Mutating an antibody Fv against a putative Se/S carrier protein

The target was a putative Se/S carrier protein-like domain-containing protein from Oscillospiraceae, possibly a single domain of it. Nothing here was made or assayed: all structures and outcomes were computed.

Target sequence: MNDAYLMISFENTHSAIQTERLLEPHFKVATMPTLRTVTQSCGISLRLAAEDYELARKMVAESGLSPEMYAIYLVDSNKNVLELSK

Starting design: VH: QVQLVQSGAEVKETGESLNISCKVSGNSFTKYWISWVRQMPGNGLEWMGRINPGDSVTNYRPSFQGHVTISADKSTSTAYLQWRSLKASDTAMYYCARALLRIFNFGQIVPGLEIWGQGTMVTVSS VL: EIVMTQSPLTLPVTPGAPASISCRSSQSLLYLNVVNFLDWYLQKPGQSPQLLIYLGSRRASGVPDRFSGSGSGTDFTLKISRVEAEDVGVYYCMQGLTGGDFGQGTRLEIK

The predicted pose of the binder on its target:
């Protein structure tokens, strides 16, 4: 995770934990503090390798989690943050 | 729900100044970049530049750098495209458009333009 | 500046038939090996442009599923599975990786 990575933010901790358990069998998932530049929500975000985007996105979208409960961001090595969901 | 409403058509002469506006409804003005796009008569679309209304950072296509000024007023949720001195070649339809995806900090990335104003026709006679 | 080249420039289509529009970029639009910054727009006669596809393949809100985008890197395709009369207009691809550059447009016409 030296350069770009995915950050998945959540509206609550329950959603983060459920999504972590969903993704862990398939991806290298780490927890991280949500970057303050993208949200005021207190919480835990999930960090994944940038290359996992399409598969991880599909799995979360198909999990039944409401789209309002999460957002997926691409964070580059210069700390630029791009919203990829929605 | 969100709408971009542009100022009315303009008929001008070369050398005159002009300021056209793009008002964004709702409370999301500072969250998304606003682009300006030109369409000359009978021609395609040209991206001119954009502004982040949150911090007033701008990016311009090099061919427009120095010819136009893009600005924003947070108190009125309005973006502006300004000329100090119009040329006949400025005759065109001008659109404002709001990005679909948010970007933070900086970069040259222009996300897809989801919401468009109705256009402002500018006619410049010599 | 990235040169965006569309083909064909004019596309006459029989109602109900499929249509396909090609867009090529002079540089790869694949950002960090994750997403392509390639969008498709439709400008119907007398209207503002509307976003159809973003990030190469994602349909914008409200866009019918007969529209699909595919491709990666430098070659992209917009497909309409069954053309309807309301699909008439000019289609533009646009790169968003470094500033913005539109293709020259493809005029879709009903025969």

Binder residues carry H: for the heavy chain or L: for the light chain, and unprefixed residues belong to the target. Numbering is sequential along each chain and follows no antibody scheme.

The starting design sat on the target mainly through CDR-H3 and CDR-L1. CDR-H3 ran alongside a target strand, pairing backbone to backbone at H:Arg102 with Glu83 and at H:Phe104 with Val81. CDR-L1 covered a largely hydrophobic patch made of Ala50, Tyr53, Leu74, Leu82 and Leu84, and also reached Asp76. From CDR-L2, L:Arg58 hydrogen-bonded to Tyr53 while lying near the similarly charged Arg57. This design served as the first lead.

The first variant changed H:phenylalanine 106 to isoleucine in CDR-H3. The phenylalanine had rested against Asn80 and hydrogen-bonded to it through its own backbone. The predicted change in binding was a decrease. Isoleucine touched Asn80 and Leu82, but the binder shifted, losing that bond, the bonds from H:Arg102 to Glu83 and the contact of H:Phe104 with Thr37. A branched side chain may have seated the loop less well than the flat ring.

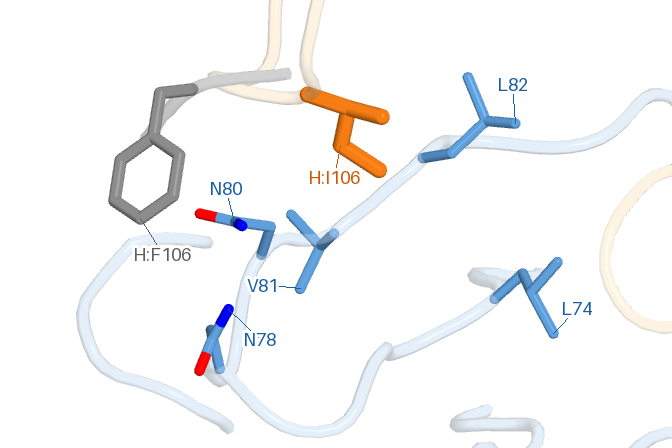
H:phenylalanine 106 to isoleucine near Asn80 and Leu82, with the old side chain gray, the new one orange and target residues blue. In every panel, a dashed line is a polar contact in that particular model; only those that persist from model to model count as bonds in the text.

Next came H:asparagine 105 to aspartate, at a CDR-H3 residue that had hydrogen-bonded to the backbone of Lys79. Carrying this mutation, the binder was predicted to be greatly impaired relative to the current lead. It could not be placed reliably on the target. Aspartate lacks the amide's hydrogen-bond donor and adds a negative charge, plausibly a poor match for a backbone carbonyl.

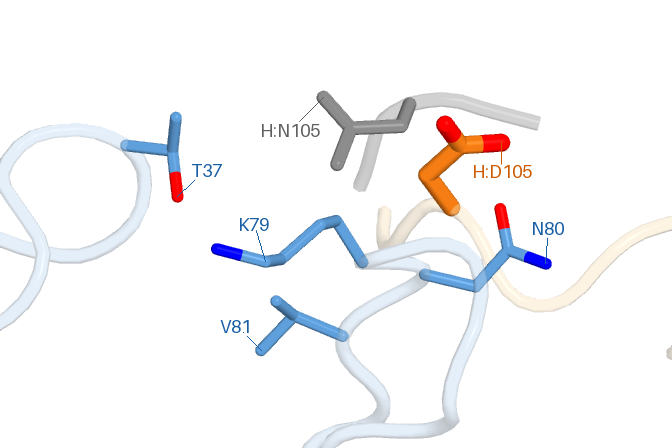
H:asparagine 105 to aspartate, laid onto the earlier design's pose beside Lys79 and Asn80.

In CDR-L1, L:tyrosine 31 to isoleucine replaced a ring that had lain on Leu74 and hydrogen-bonded to Asp76. The main finding was that it greatly weakened the modelled interaction. No dependable binding arrangement emerged. Isoleucine kept the hydrophobic character, so the tyrosine's reach, flat shape or hydroxyl probably mattered too.

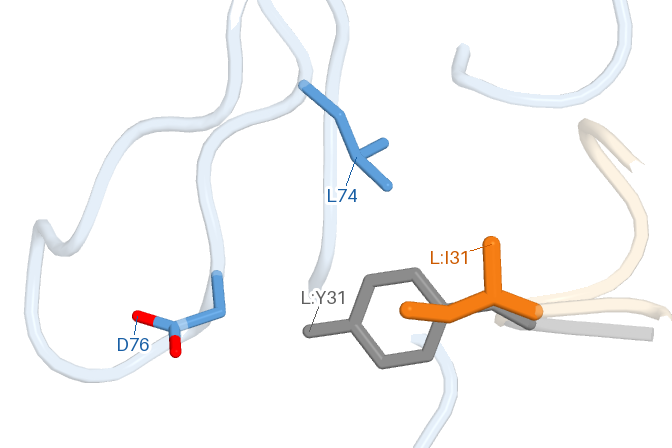
L:tyrosine 31 to isoleucine, with Leu74 and Asp76.

The framework mutation L:tyrosine 54 to tryptophan altered a residue that had only grazed Lys86. My read of the prediction was a loss in affinity. Tryptophan pressed against Lys86, but the positive H:Arg98 now lay near that lysine, and CDR-H3 lost its backbone pairing with Val81 and Glu83. The larger ring seemed to gain its contact at the expense of the strand pairing.

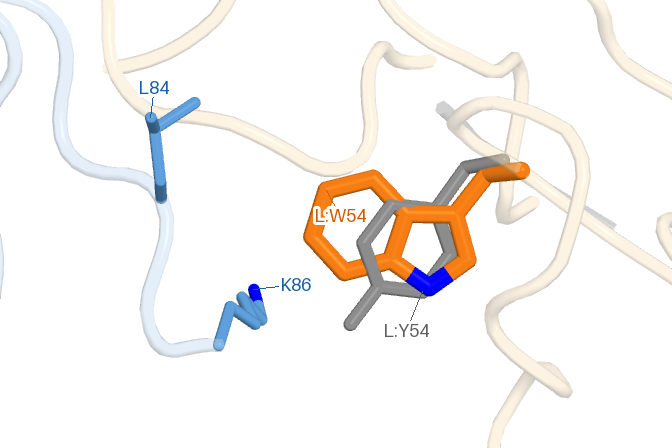
L:tyrosine 54 to tryptophan, with Leu84 and Lys86.

Back in CDR-H3, H:leucine 101 to valine shortened a side chain that had leaned on Glu83 and Lys86. This variant was predicted to engage the target far less strongly than the current lead. Valine merely brushed Leu82, and the binder moved, picking up contacts with Asp76 while H:Arg102 lost its bonds to Glu83. Leucine's length probably helped hold the loop in register.

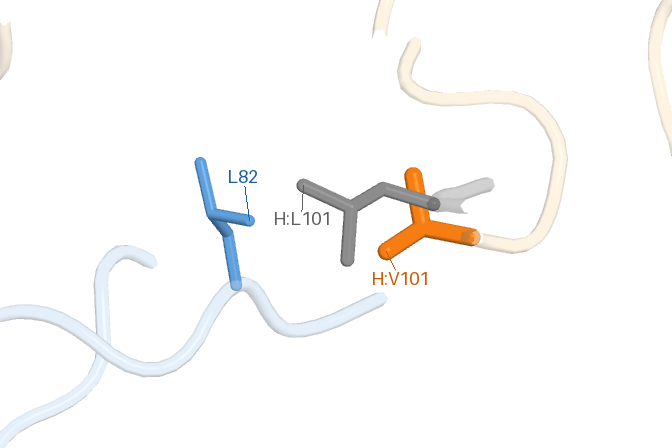
H:leucine 101 to valine near Leu82, with the old binder laid onto the new pose.

Further along the loop, H:isoleucine 103 to leucine rearranged a side chain that had sat against Leu82. The computed change in binding was essentially none, and the current lead was kept. Leucine made the same contact, and H:Asn105 settled against Asn80. Either aliphatic shape apparently covered this spot adequately.

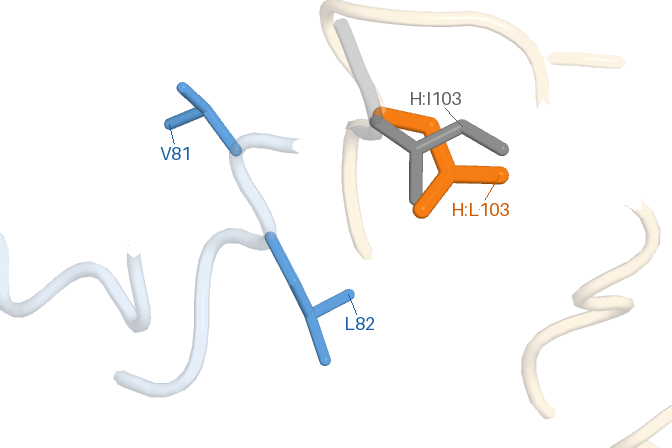
H:isoleucine 103 to leucine, with Val81 and Leu82.

The next mutation was H:arginine 102 to glycine. The arginine had lain against Glu83 and bonded to it through its backbone. With glycine there, the binder was expected to be severely impaired compared with the current lead, and its position on the target was uncertain. Glycine can still make backbone bonds, so the likely costs were lost side-chain packing and a more flexible loop.

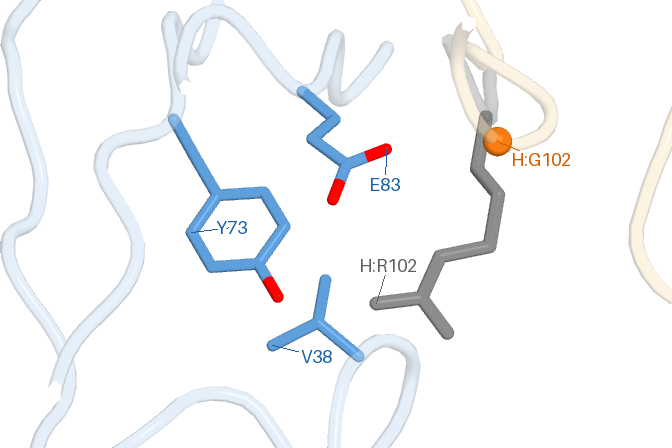
H:arginine 102 to glycine, laid onto the earlier design's pose near Val38, Tyr73 and Glu83.

L:tyrosine 31 to threonine revisited the residue that had contacted Leu74 and Asp76. The point to note was a much weaker predicted interaction. There was no trustworthy placement from which to read new contacts. Threonine offered a hydroxyl, but on a side chain presumably too short to stand in for the ring.

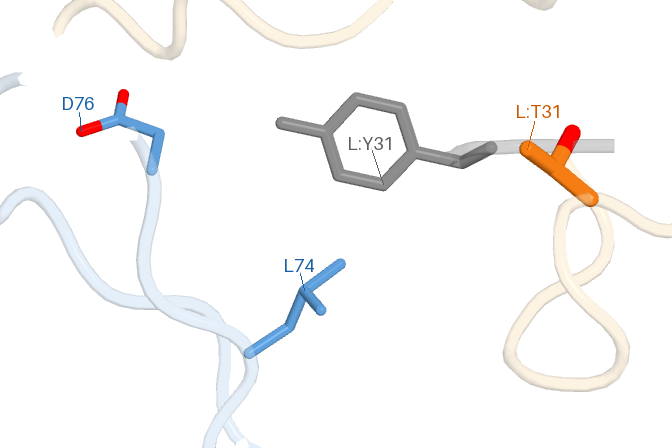
L:tyrosine 31 to threonine, with Leu74 and Asp76.

H:glycine 112 to alanine added a methyl group late in CDR-H3, where the glycine had made no lasting contact with the target. I read the result as a gain in predicted affinity, and this variant became the current lead. Alanine made no consistent contact either, but the backbone of H:Leu100 gained a hydrogen bond to Lys86. Alanine restricts backbone motion and may have steadied the loop in its bound shape.

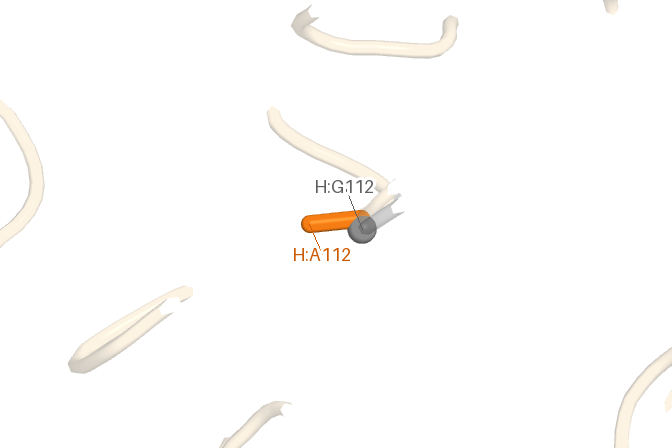
H:glycine 112 to alanine, with no target residue near enough to be drawn.

On that background, L:tyrosine 31 to asparagine put a small amide where the ring had met Leu74 and Asp76. The variant was modelled as engaging the target far less strongly than the current lead. Asparagine hardly reached Leu74, and L:Val34 lost its hold on that residue, although H:Phe106 gained one. All three replacements were consistent with a need for a large aromatic side chain here.

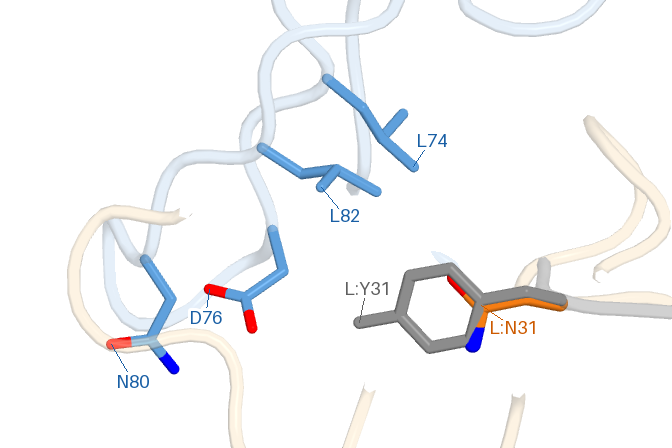
L:tyrosine 31 to asparagine, with Leu74, Asp76, Asn80 and Leu82.

Also in CDR-L1, L:phenylalanine 37 to leucine replaced a ring that had rested on Leu82. The predicted change in binding was an increase, so the mutation joined H:Ala112 in the current lead. Leucine only skimmed Leu82, but L:Leu32 now reached Ala4 and L:Leu55 reached Leu84. The smaller residue may have let the light chain settle more favorably. L:Tyr31 lost its hydrogen bond to Asp76, suggesting that its ring mattered more than that bond.

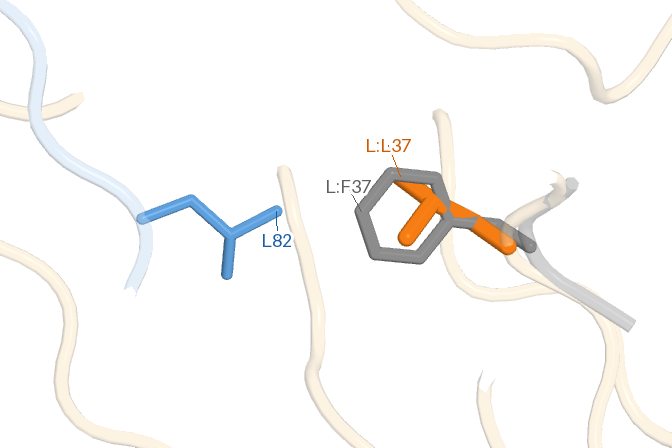
L:phenylalanine 37 to leucine, beside Leu82.

L:valine 34 to isoleucine enlarged a CDR-L1 residue nestled among Ala50, Tyr53 and Leu74. Carrying it, the binder was about unchanged in computed binding, and the current lead stood. Isoleucine kept the same partners, while L:Leu32 slipped off Ala4. The extra carbon seemed to be tolerated without adding anything useful.

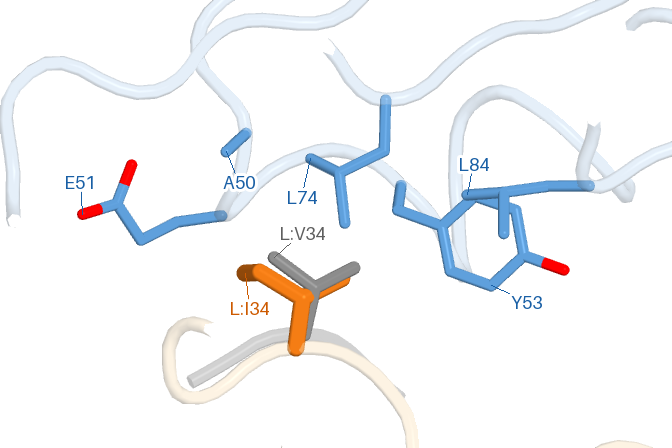
L:valine 34 to isoleucine, with Ala50, Tyr53 and Leu74.

H:isoleucine 109 to leucine changed a CDR-H3 residue with no persistent target contact. The upshot was that it left the predicted interaction much as it was, and it was not carried forward. Leucine lightly touched Leu82, and H:Leu101 also came against that residue. The position was probably too peripheral for so conservative a swap to matter.

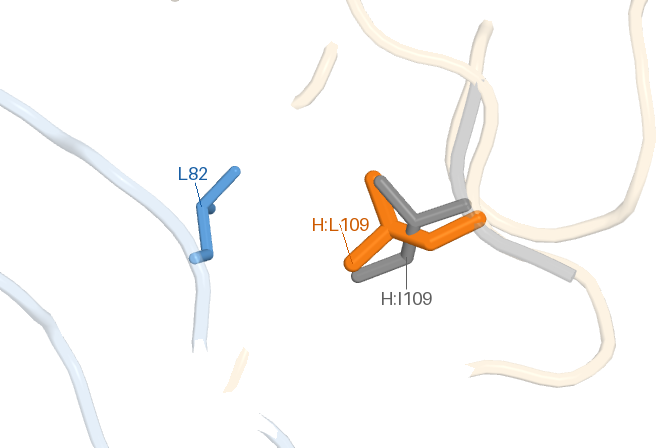
H:isoleucine 109 to leucine, beside Leu82.

L:valine 34 to leucine returned to the site bordered by Ala50, Tyr53 and Leu74. My reading was a loss in expected affinity. Leucine kept Ala50 and Leu74 but lost Tyr53, and L:Leu32 left Ala4, although L:Tyr31 regained its bond to Asp76. Since the isoleucine variant had also given up Ala4 without penalty, Tyr53 was the likelier cause. Branching close to the backbone, shared by valine and isoleucine, appeared to suit this site.

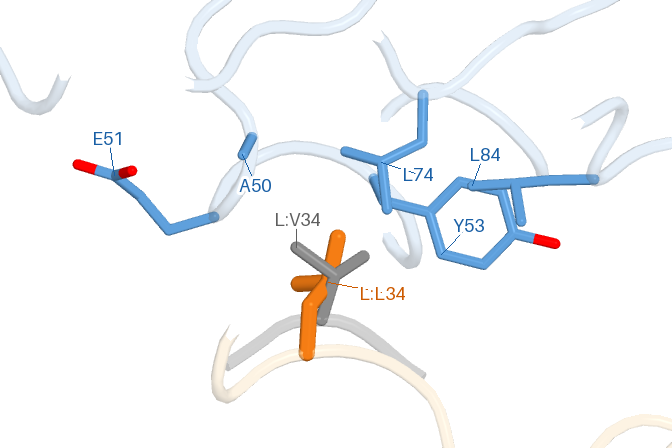
L:valine 34 to leucine, with Ala50, Tyr53 and Leu74.

H:asparagine 105 to threonine replaced a residue that, in the current lead, bonded to the Lys79 backbone and lay against Asn80. The variant was predicted to engage the target about as strongly as that lead, which was retained. Threonine hydrogen-bonded to Asn80 instead, while H:Phe104 gained contact with Tyr73 and H:Phe106 lost its packing on Asn80. Set beside the aspartate result, this suggested that a neutral polar side chain mattered more than one particular bond.

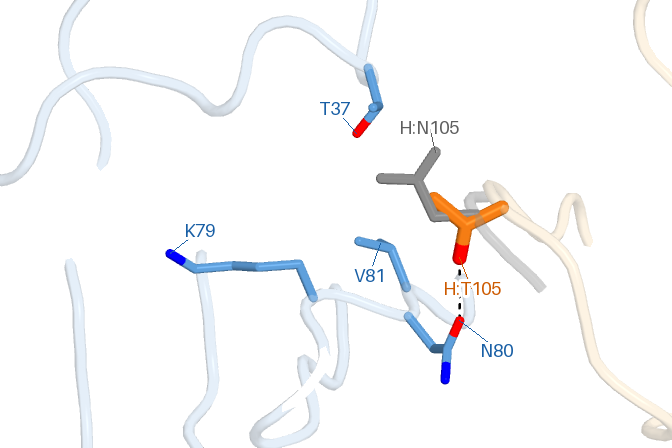
H:asparagine 105 to threonine, with Lys79 and Asn80.

H:leucine 101 to glycine removed the side chain that had spanned Glu83 and Lys86. The computed change in binding was a large decrease. Glycine scarcely met Glu83, H:Arg102 lost its backbone pairing there, and H:Tyr32 and H:Leu100 lost contacts with Lys86. New contacts with Tyr73, Asp76 and Asn80 did not compensate. As with valine, the result pointed to leucine as an anchor for this end of the loop.

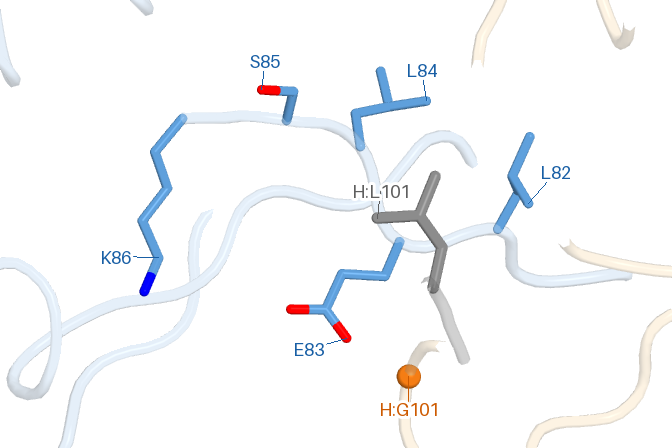
H:leucine 101 to glycine, with the target stretch from Leu82 to Lys86.

The best design overall combined H:glycine 112 to alanine with L:phenylalanine 37 to leucine. It was predicted to bind far better than the starting design, and its interface was modelled with confidence.

Final design: VH: QVQLVQSGAEVKETGESLNISCKVSGNSFTKYWISWVRQMPGNGLEWMGRINPGDSVTNYRPSFQGHVTISADKSTSTAYLQWRSLKASDTAMYYCARALLRIFNFGQIVPALEIWGQGTMVTVSS VL: EIVMTQSPLTLPVTPGAPASISCRSSQSLLYLNVVNLLDWYLQKPGQSPQLLIYLGSRRASGVPDRFSGSGSGTDFTLKISRVEAEDVGVYYCMQGLTGGDFGQGTRLEIK

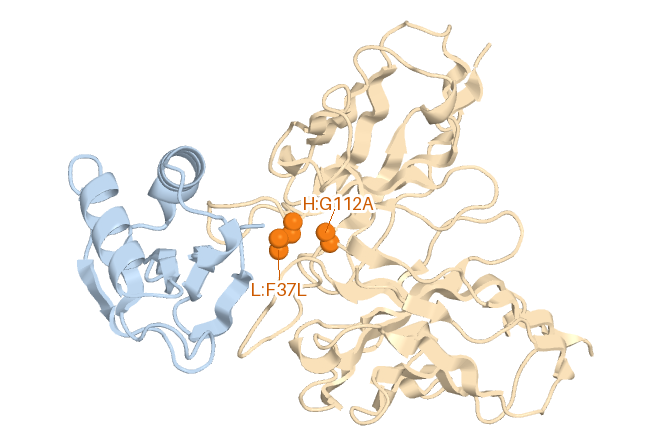
The whole final complex, with the target pale blue, the binder pale orange and the changed side chains, H:Ala112 and L:Leu37, as orange spheres.

Against this target, the predictions favored a CDR-H3 that paired its backbone with Val81 and Glu83. Around that pairing they preferred leucine's reach at H:101, arginine over glycine at H:102, either isoleucine or leucine at H:103, a neutral polar residue at H:105 and phenylalanine over isoleucine at H:106. H:Phe104 covered Thr37, Val38 and Val81 but was never varied. On the light chain, they favored the ring of L:Tyr31 over Leu74, and valine or isoleucine at L:34 against Ala50, Tyr53 and Leu74.

The predicted gains came from supporting positions, alanine at H:112 and leucine at L:37, which touched the target little and seemed to help other residues fit. The changes to avoid were smaller side chains at H:101, H:102 or L:31, a negative charge at H:105, leucine at L:34, and added bulk such as tryptophan at L:54, whose new contact came with a loss of strand pairing.